# Nanobody swaps against a DUF6036 domain-containing protein

The target is a DUF6036 domain-containing protein from Aquificaceae.

Target sequence: MRHIYEELAKSLAERNLRARIIAVGRSALELYGIEAQYTQDIDFELIADEEVWNEIGRLIEGLGVRADYGEDFDRWSVVPMPKGYRERVECVIKFGDVEICVLDPVDYVIAKLRRGTAEDEMDAQAVMRKFNLSREDIEERLKLVKPVKDVEFFLFKKRMESFLSGAS

Starting nanobody, numbered sequentially along the chain: QVQLVESGGGLVQPGGSLRLSCAASGSSYKIKVMGWYRQAPGEQRESVASMTLLGVAEYADSVKGRFTISRDNAKNTVALQMNSLKPEDTAVYYCHARELRDSSFEDYWGQGTQVTVSS

In silico complex, binder last:
Amino acid sequence: MRHIYEELAKSLAERNLRARIIAVGRSALELYGIEAQYTQDIDFELIADEEVWNEIGRLIEGLGVRADYGEDFDRWSVVPMPKGYRERVECVIKFGDVEICVLDPVDYVIAKLRRGTAEDEMDAQAVMRKFNLSREDIEERLKLVKPVKDVEFFLFKKRMESFLSGAS
Amino acid sequence: QVQLVESGGGLVQPGGSLRLSCAASGSSYKIKVMGWYRQAPGEQRESVASMTLLGVAEYADSVKGRFTISRDNAKNTVALQMNSLKPEDTAVYYCHARELRDSSFEDYWGQGTQVTVSS
Repeated sequence: MRHIYEELAKSLAERNLRARIIAVGRSALELYGIEAQYTQDIDFELIADEEVWNEIGRLIEGLGVRADYGEDFDRWSVVPMPKGYRERVECVIKFGDVEICVLDPVDYVIAKLRRGTAEDEMDAQAVMRKFNLSREDIEERLKLVKPVKDVEFFLFKKRMESFLSGAS
Repeated sequence: QVQLVESGGGLVQPGGSLRLSCAASGSSYKIKVMGWYRQAPGEQRESVASMTLLGVAEYADSVKGRFTISRDNAKNTVALQMNSLKPEDTAVYYCHARELRDSSFEDYWGQGTQVTVSS
């Protein structure tokens, strides 16, 4: 999947467009240096002007992948991302004014547990191991997740506690 | 708080090589950037090379092709291989680390190590 992000960034840059793409999901694991099973899906937050929004769908279609993208992470869950996550990203691919970035590893773990399927937990655990993240690292970042009045937030908190109790 | 311990400076003739090394205390994954700055007498401190946690390196134009930065996340160390040294590379070299704290970054500096390039 790194190649797909590279080709997308290159295509946008060749058109003199400006964008930041915050890659998420399983396709982002290779950008962390984690070997992952292949997927035909890319998921990302797009930070760009209208010109990019008008063009990017066609460019993605030309790459032969499915994409799920939006202006922010509220697209995928009612549980908010930790405050300040955009300022913690690391950008790993650059062509001209186009950057492909990933979440800080702690923010990635929290993001995956917002849905928290078995596959999401496996991906989160791989990041935990790659970066030697501790329960304390996650708990400190969780203080930046704004509580919401929704059953999904309660379930998120229970999934997170279960996940951290099994992580080492 | 991150402590940085530098080593490897010294006196070398033009065209020679030196390898600088720096070890950081604490957790390596919170340290998002490690690198090297330098300062010659009467000049401002300038960035020489840096490497992110994910291995993205950046170099000052004046050292590209001659200096190579490397980072060992398991040992929480950064190294600078300096080849083809020139008199204008003479400076105090400072290890730098940028630690991510929840919503902000904190910068830490080593004590500095002298690199002198002269015949």

All structures and binding effects described here are computed predictions, not measurements.

## L54→Y

Binder L54, in CDR2, packs against target Y32, E90, V92 and F131, and its backbone hydrogen-bonds to E90. The L54→Y mutation severely compromises predicted affinity. The mutant has no reliable pose, which suggests that this largely hydrophobic patch cannot accommodate a bigger, rigid ring with a polar tip.

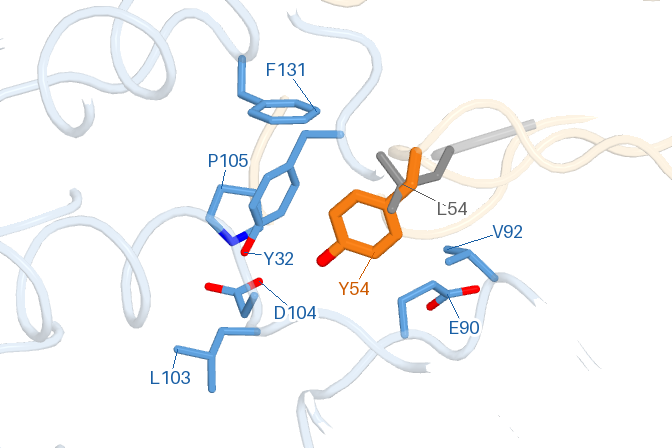
L54→Y near target Y32, E90, V92 and F131, with the old side chain gray, the new one orange and target residues blue. Each close-up shows one of several predicted models, with close polar atoms joined by dashes; some don't hold up in repeat predictions, and the text doesn't count them.

## D102→G

Binder D102, in CDR3, makes a backbone hydrogen bond to target R88 but lies near the like-charged E140. Carrying D102→G, the modeled complex appears more stable than the running best. Glycine only grazes R88, so relief of charge repulsion probably outweighs the lost bond. The swap is kept.

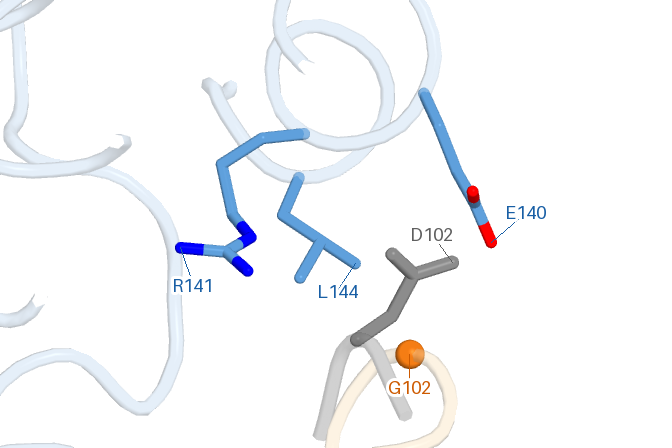
D102→G beside target E140, R141 and L144.

## K32→R, T52→N and V56→A

Binder K32, in CDR1, forms a salt bridge with target D104. In CDR2, T52 hydrogen-bonds to and rests on target E90, while V56 packs against target V92. With these three swaps, binding rises, per model, and all are kept.

R32 bridges both target E90 and D104 and hydrogen-bonds to the R88 backbone. N52 bonds to E90 and the C91 backbone, while A56 only brushes the target. Binder Y29 trades target D137 for D104 and P105, and L54 loses its backbone bond. Arginine and asparagine can each engage several polar partners, a plausible source of the gain, though no swap is isolated.

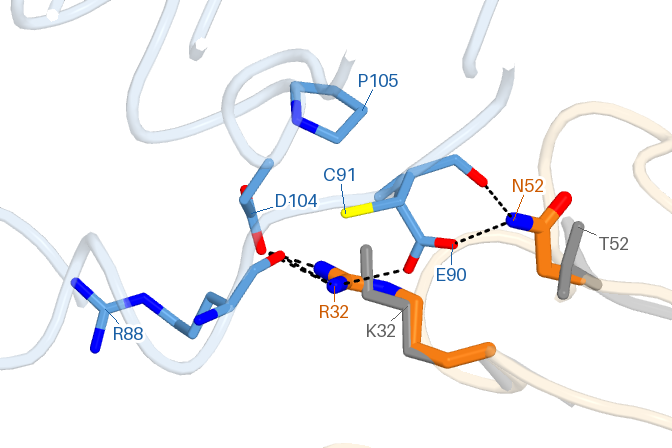
K32→R and T52→N among target R88, E90, C91 and D104.

## Y29→H, A56→N and F105→M

Binder Y29, in CDR1, hydrogen-bonds to target D104 and R141 and packs against D104, P105, V106 and L133. Binder A56 lightly touches target C91 and V92, and F105, in CDR3, grazes target E87. These swaps are expected to lower affinity sharply. No dependable pose emerges. Histidine may be too short to replace tyrosine's contacts, but the other swaps could contribute.

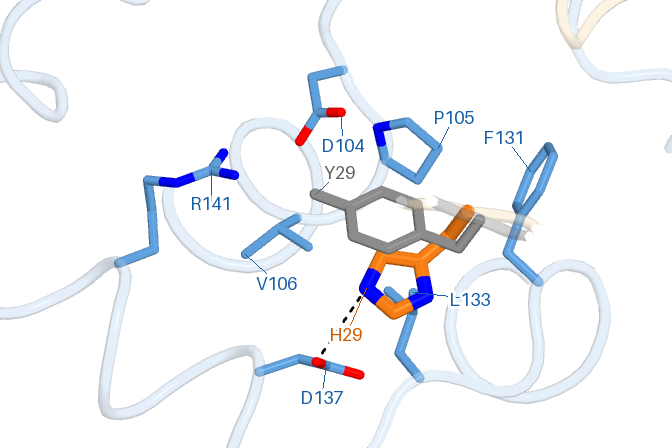
Y29→H near target D104, P105, V106, L133 and R141.

## N52→S, A56→V and E99→D

Binder N52 bonds to target E90 and C91, A56 skims C91 and V92, and E99, in CDR3, has no lasting contact. Given these swaps, the model would expect diminished binding.

S52 retains the E90 bond but misses C91. V56 packs on V92 again, and D99 stays clear of the target. Binder R32 and L53 lose their packing on target D104 and P105, respectively. Serine's shorter reach may loosen the surrounding network.

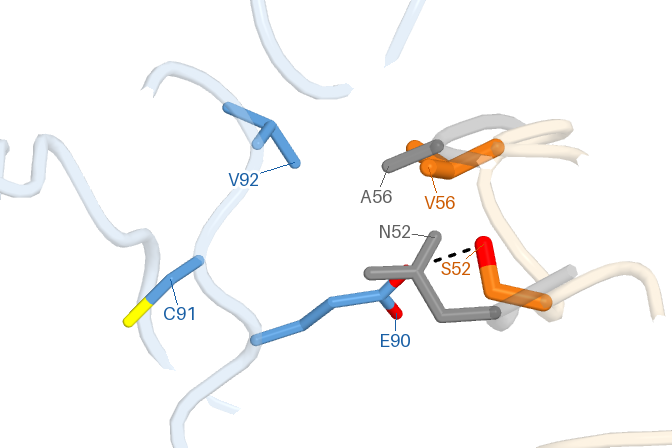
N52→S and A56→V beside target E90, C91 and V92.

## Y29→G, L54→F and F105→K

Binder Y29 covers the patch around target P105, L54 sits against V92 and F131, and F105 brushes E87. Modeled together, the three swaps appear to impair binding severely. The model finds no convincing pose. Removing the tyrosine side chain and putting another ring at 54 are both plausible causes.

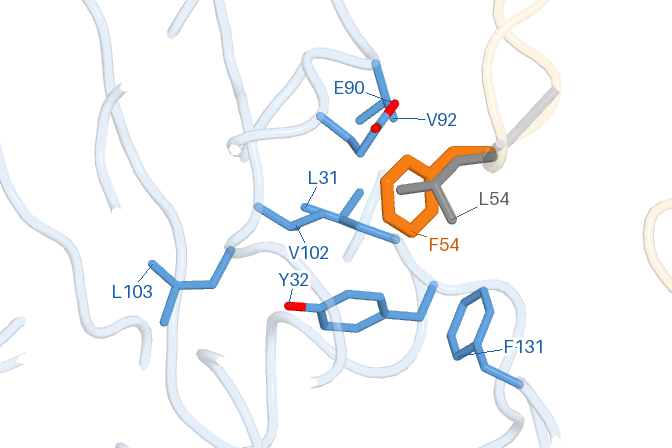
L54→F, laid onto the earlier design's pose, near target Y32, V92 and F131.

## R32→Y, N52→Q and L53→G

Binder R32 pairs with target E90 and D104, N52 bonds to E90 and C91, and L53, in CDR2, packs against P105 and F131. These mutations heavily compromise predicted affinity, leaving no trustworthy pose. Tyrosine cannot form salt bridges, glutamine lengthens the amide's reach and glycine offers no side chain to pack, so any of them could be responsible.

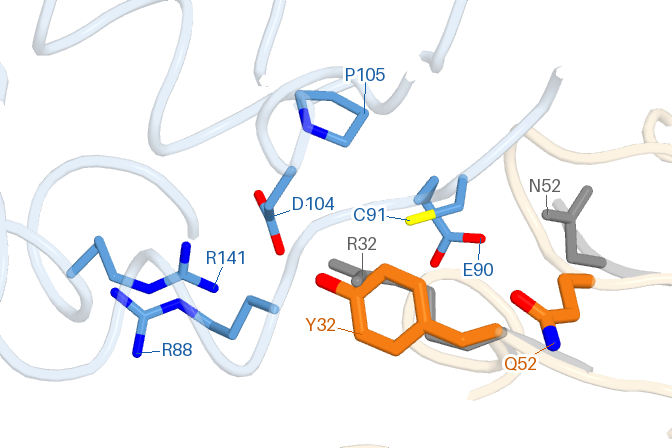
R32→Y and N52→Q, laid onto the earlier design's pose, near target R88, E90, C91 and D104.

## R32→G, L54→D and F105→W

Binder R32 supplies the salt bridges, L54 lies on the hydrophobic patch beside target E90, and F105 grazes target E87. Carrying these swaps, the modeled complex appears far less stable than the running best. Its pose is unresolved. Losing a positive charge while adding a negative one near E90 probably hurts, and the tryptophan cannot be judged separately.

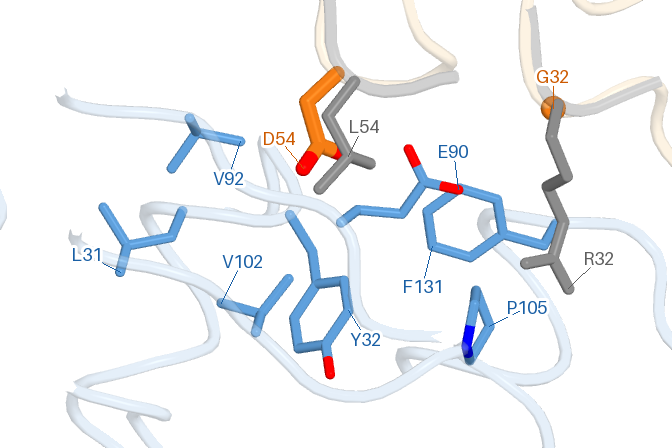
L54→D and R32→G, laid onto the earlier design's pose, near target Y32, E90, V92 and F131.

## Y29→W, L54→K and L100→Y

Binder Y29 bonds to target D104 and R141, L54 contacts V92 and F131, and L100, in CDR3, rests on R88. With these swaps, binding drops steeply, per model. No pose is reliable. Tryptophan lacks tyrosine's hydroxyl and lysine brings charge to a greasy patch, either of which might explain the loss.

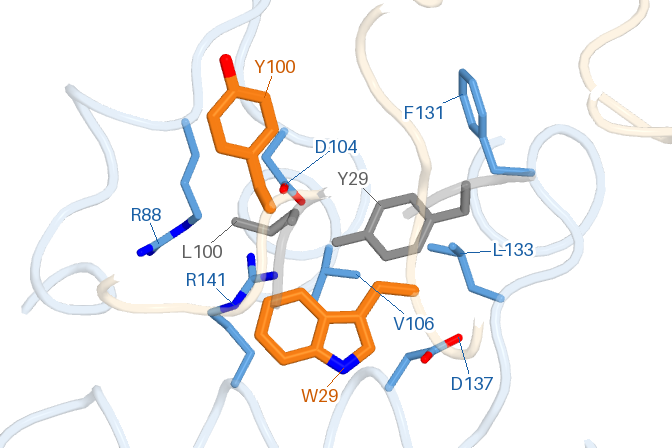
Y29→W and L100→Y, laid onto the earlier design's pose, near target R88, D104, L133 and R141.

## Y29→F, N52→D and L100→F

Binder Y29 and N52 both hydrogen-bond to acidic target residues, D104 and E90 respectively, and L100 packs against R88. These swaps are expected to lower affinity greatly. The mutant settles into no clear pose. Phenylalanine at 29 has no hydroxyl, and aspartate at 52 would likely repel E90, but the effects cannot be separated.

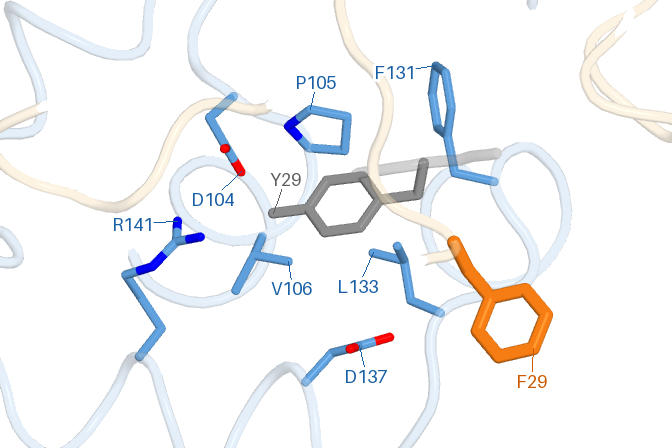
Y29→F, laid onto the earlier design's pose, near target D104, P105, L133 and R141.

## N52→R

Binder N52 hydrogen-bonds to target E90 and the C91 backbone. Given N52→R, the model would expect greatly diminished binding.

R52 packs against E90 without forming a salt bridge or either hydrogen bond. Binder L54 regains its backbone bond to E90, but R32 loses its E90 bridge, its R88 bond and its packing on target D104. Despite its complementary charge, a second arginine seems to crowd the first.

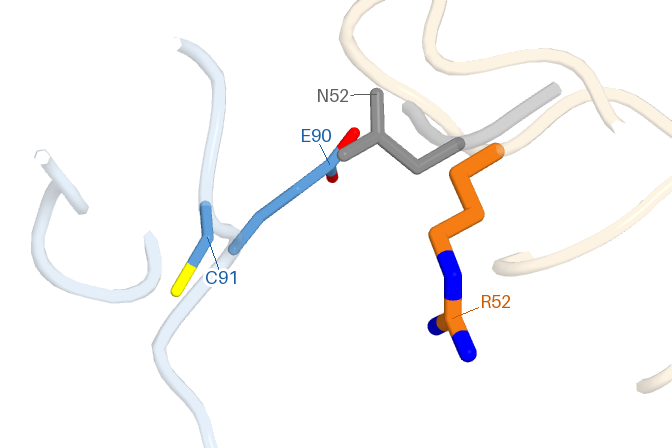
N52→R beside target E90 and C91.

## E99→Y, S104→D and F105→W

In the binder's CDR3, E99 and S104 make no stable target contact, and F105 only brushes target E87. Modeled together, these swaps appear to enhance binding, and all three are kept.

Binder W105 now packs against target R88, while binder Y99 and D104 still have no steady contact. A broad indole suits an arginine side chain and may explain the gain, though the other swaps could help indirectly.

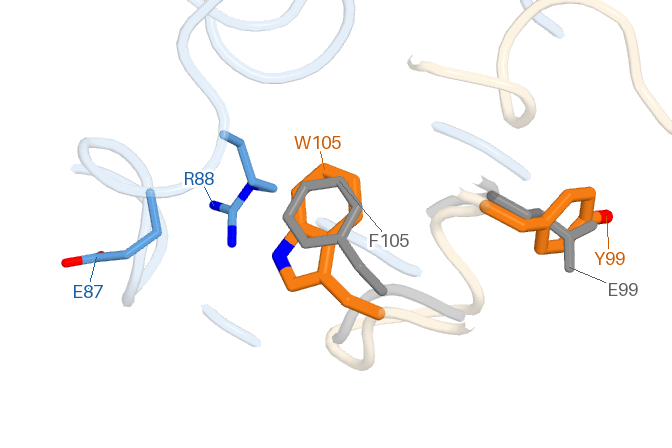
F105→W and E99→Y with target E87 and R88.

## N52→F

Binder N52 still holds target E90 and C91 through hydrogen bonds. The N52→F mutation badly compromises predicted affinity.

F52 merely rests on E90. Binder L54 recovers its backbone bond, but R32 stops packing on target E90 and L53 leaves target P105. The ring cannot replace the amide's bonds and probably displaces its neighbors.

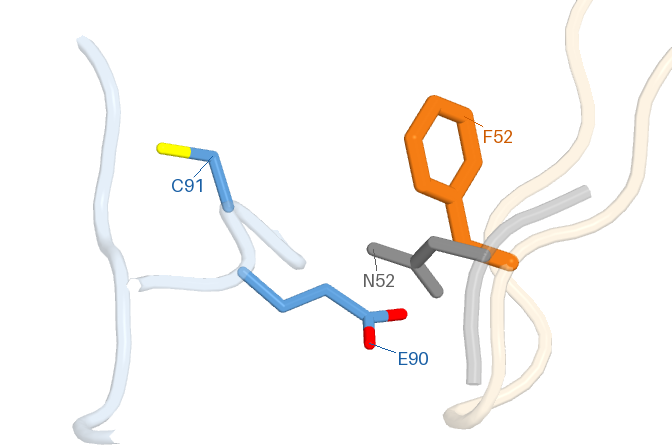
N52→F beside target E90 and C91.

## Y29→M, N52→F and S103→D

Binder Y29 spans target D104, P105, V106, L133 and R141, N52 bonds to E90 and C91, and S103, in CDR3, touches L144. Carrying these swaps, the modeled complex appears much less stable than the running best.

M29 has no steady contact, F52 packs on E90, and D103 still touches L144. Binder R32 loses its E90 bridge and R88 bond and lies near the like-charged target R141. N52→F alone already brings a large predicted loss, so the share of the other swaps is uncertain.

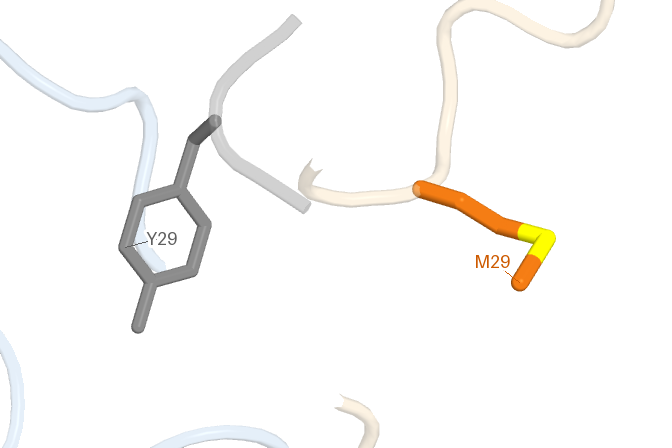
Y29→M, with the old binder laid onto the new pose and no target residue close enough to draw.

## N52→R

Binder N52 bonds to target E90 and C91, this time in a design carrying Y99, D104 and W105. With N52→R, binding drops sharply, per model. R52 again only packs on E90, while binder R32 loses its hold on E90 and R88. The apparent crowding persists with the altered CDR3.

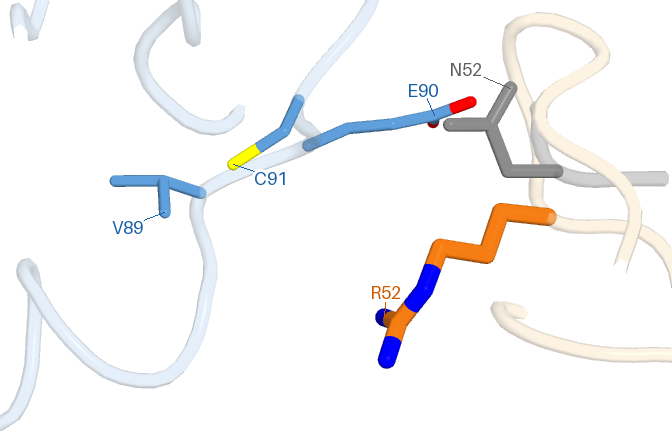
N52→R beside target V89, E90 and C91.

## G102→D

Binder G102 lightly touches target E140 and R141. G102→D in the binder is expected to lower affinity. The restored carboxylate sits near E140, and binder W105 loses its packing on target R88. This reversal supports the inference that negative charge is unwelcome here.

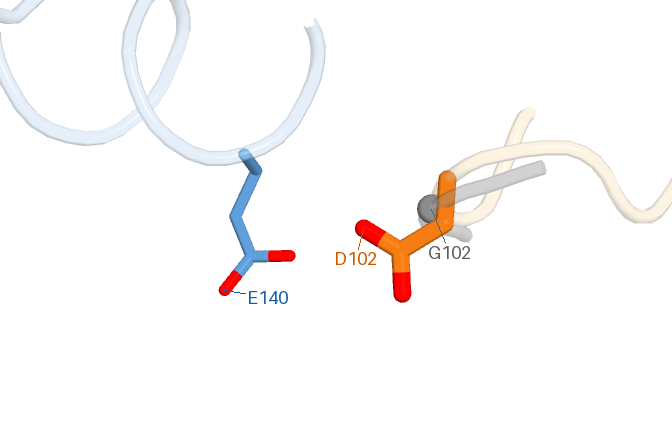
G102→D beside target E140.

## The final design

The best design overall carries K32→R, T52→N, V56→A, E99→Y, D102→G, S104→D and F105→W. It is predicted to bind far better than the starting nanobody, with moderate confidence in the modeled interface.

Final sequence: QVQLVESGGGLVQPGGSLRLSCAASGSSYKIRVMGWYRQAPGEQRESVASMNLLGAAEYADSVKGRFTISRDNAKNTVALQMNSLKPEDTAVYYCHARYLRGSDWEDYWGQGTQVTVSS

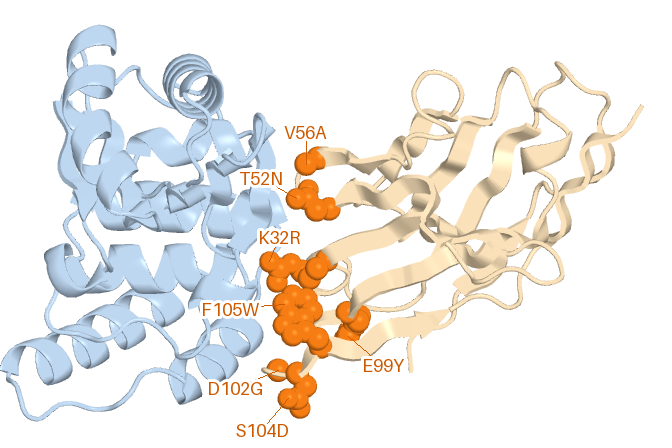
The final complex, with the target pale blue, the binder pale orange and side chains that differ from the start as orange spheres.

## What this target wants

The predictions favor a polar network around target E90 and D104. Arginine at binder position 32 bridges both acids, and a compact asparagine at 52 bonds to E90 and the C91 backbone. Bulky residues at 52 are disfavored, even positively charged ones.

Beside this network, the predictions favor leucines at binder 53 and 54, covering target P105, V92 and F131. Tyrosine at 54 is strongly disfavored, and phenylalanine or charged residues there appear only in mutants with large predicted losses. Tyrosine at binder 29 combines hydrogen bonding with packing and looks worth keeping, although it is never swapped alone.

In CDR3, the favored design places L100 and W105 against target R88, with tryptophan's individual benefit untested. Position 102 does better in the model as glycine than as aspartate, so negative charge is best kept away from target E140.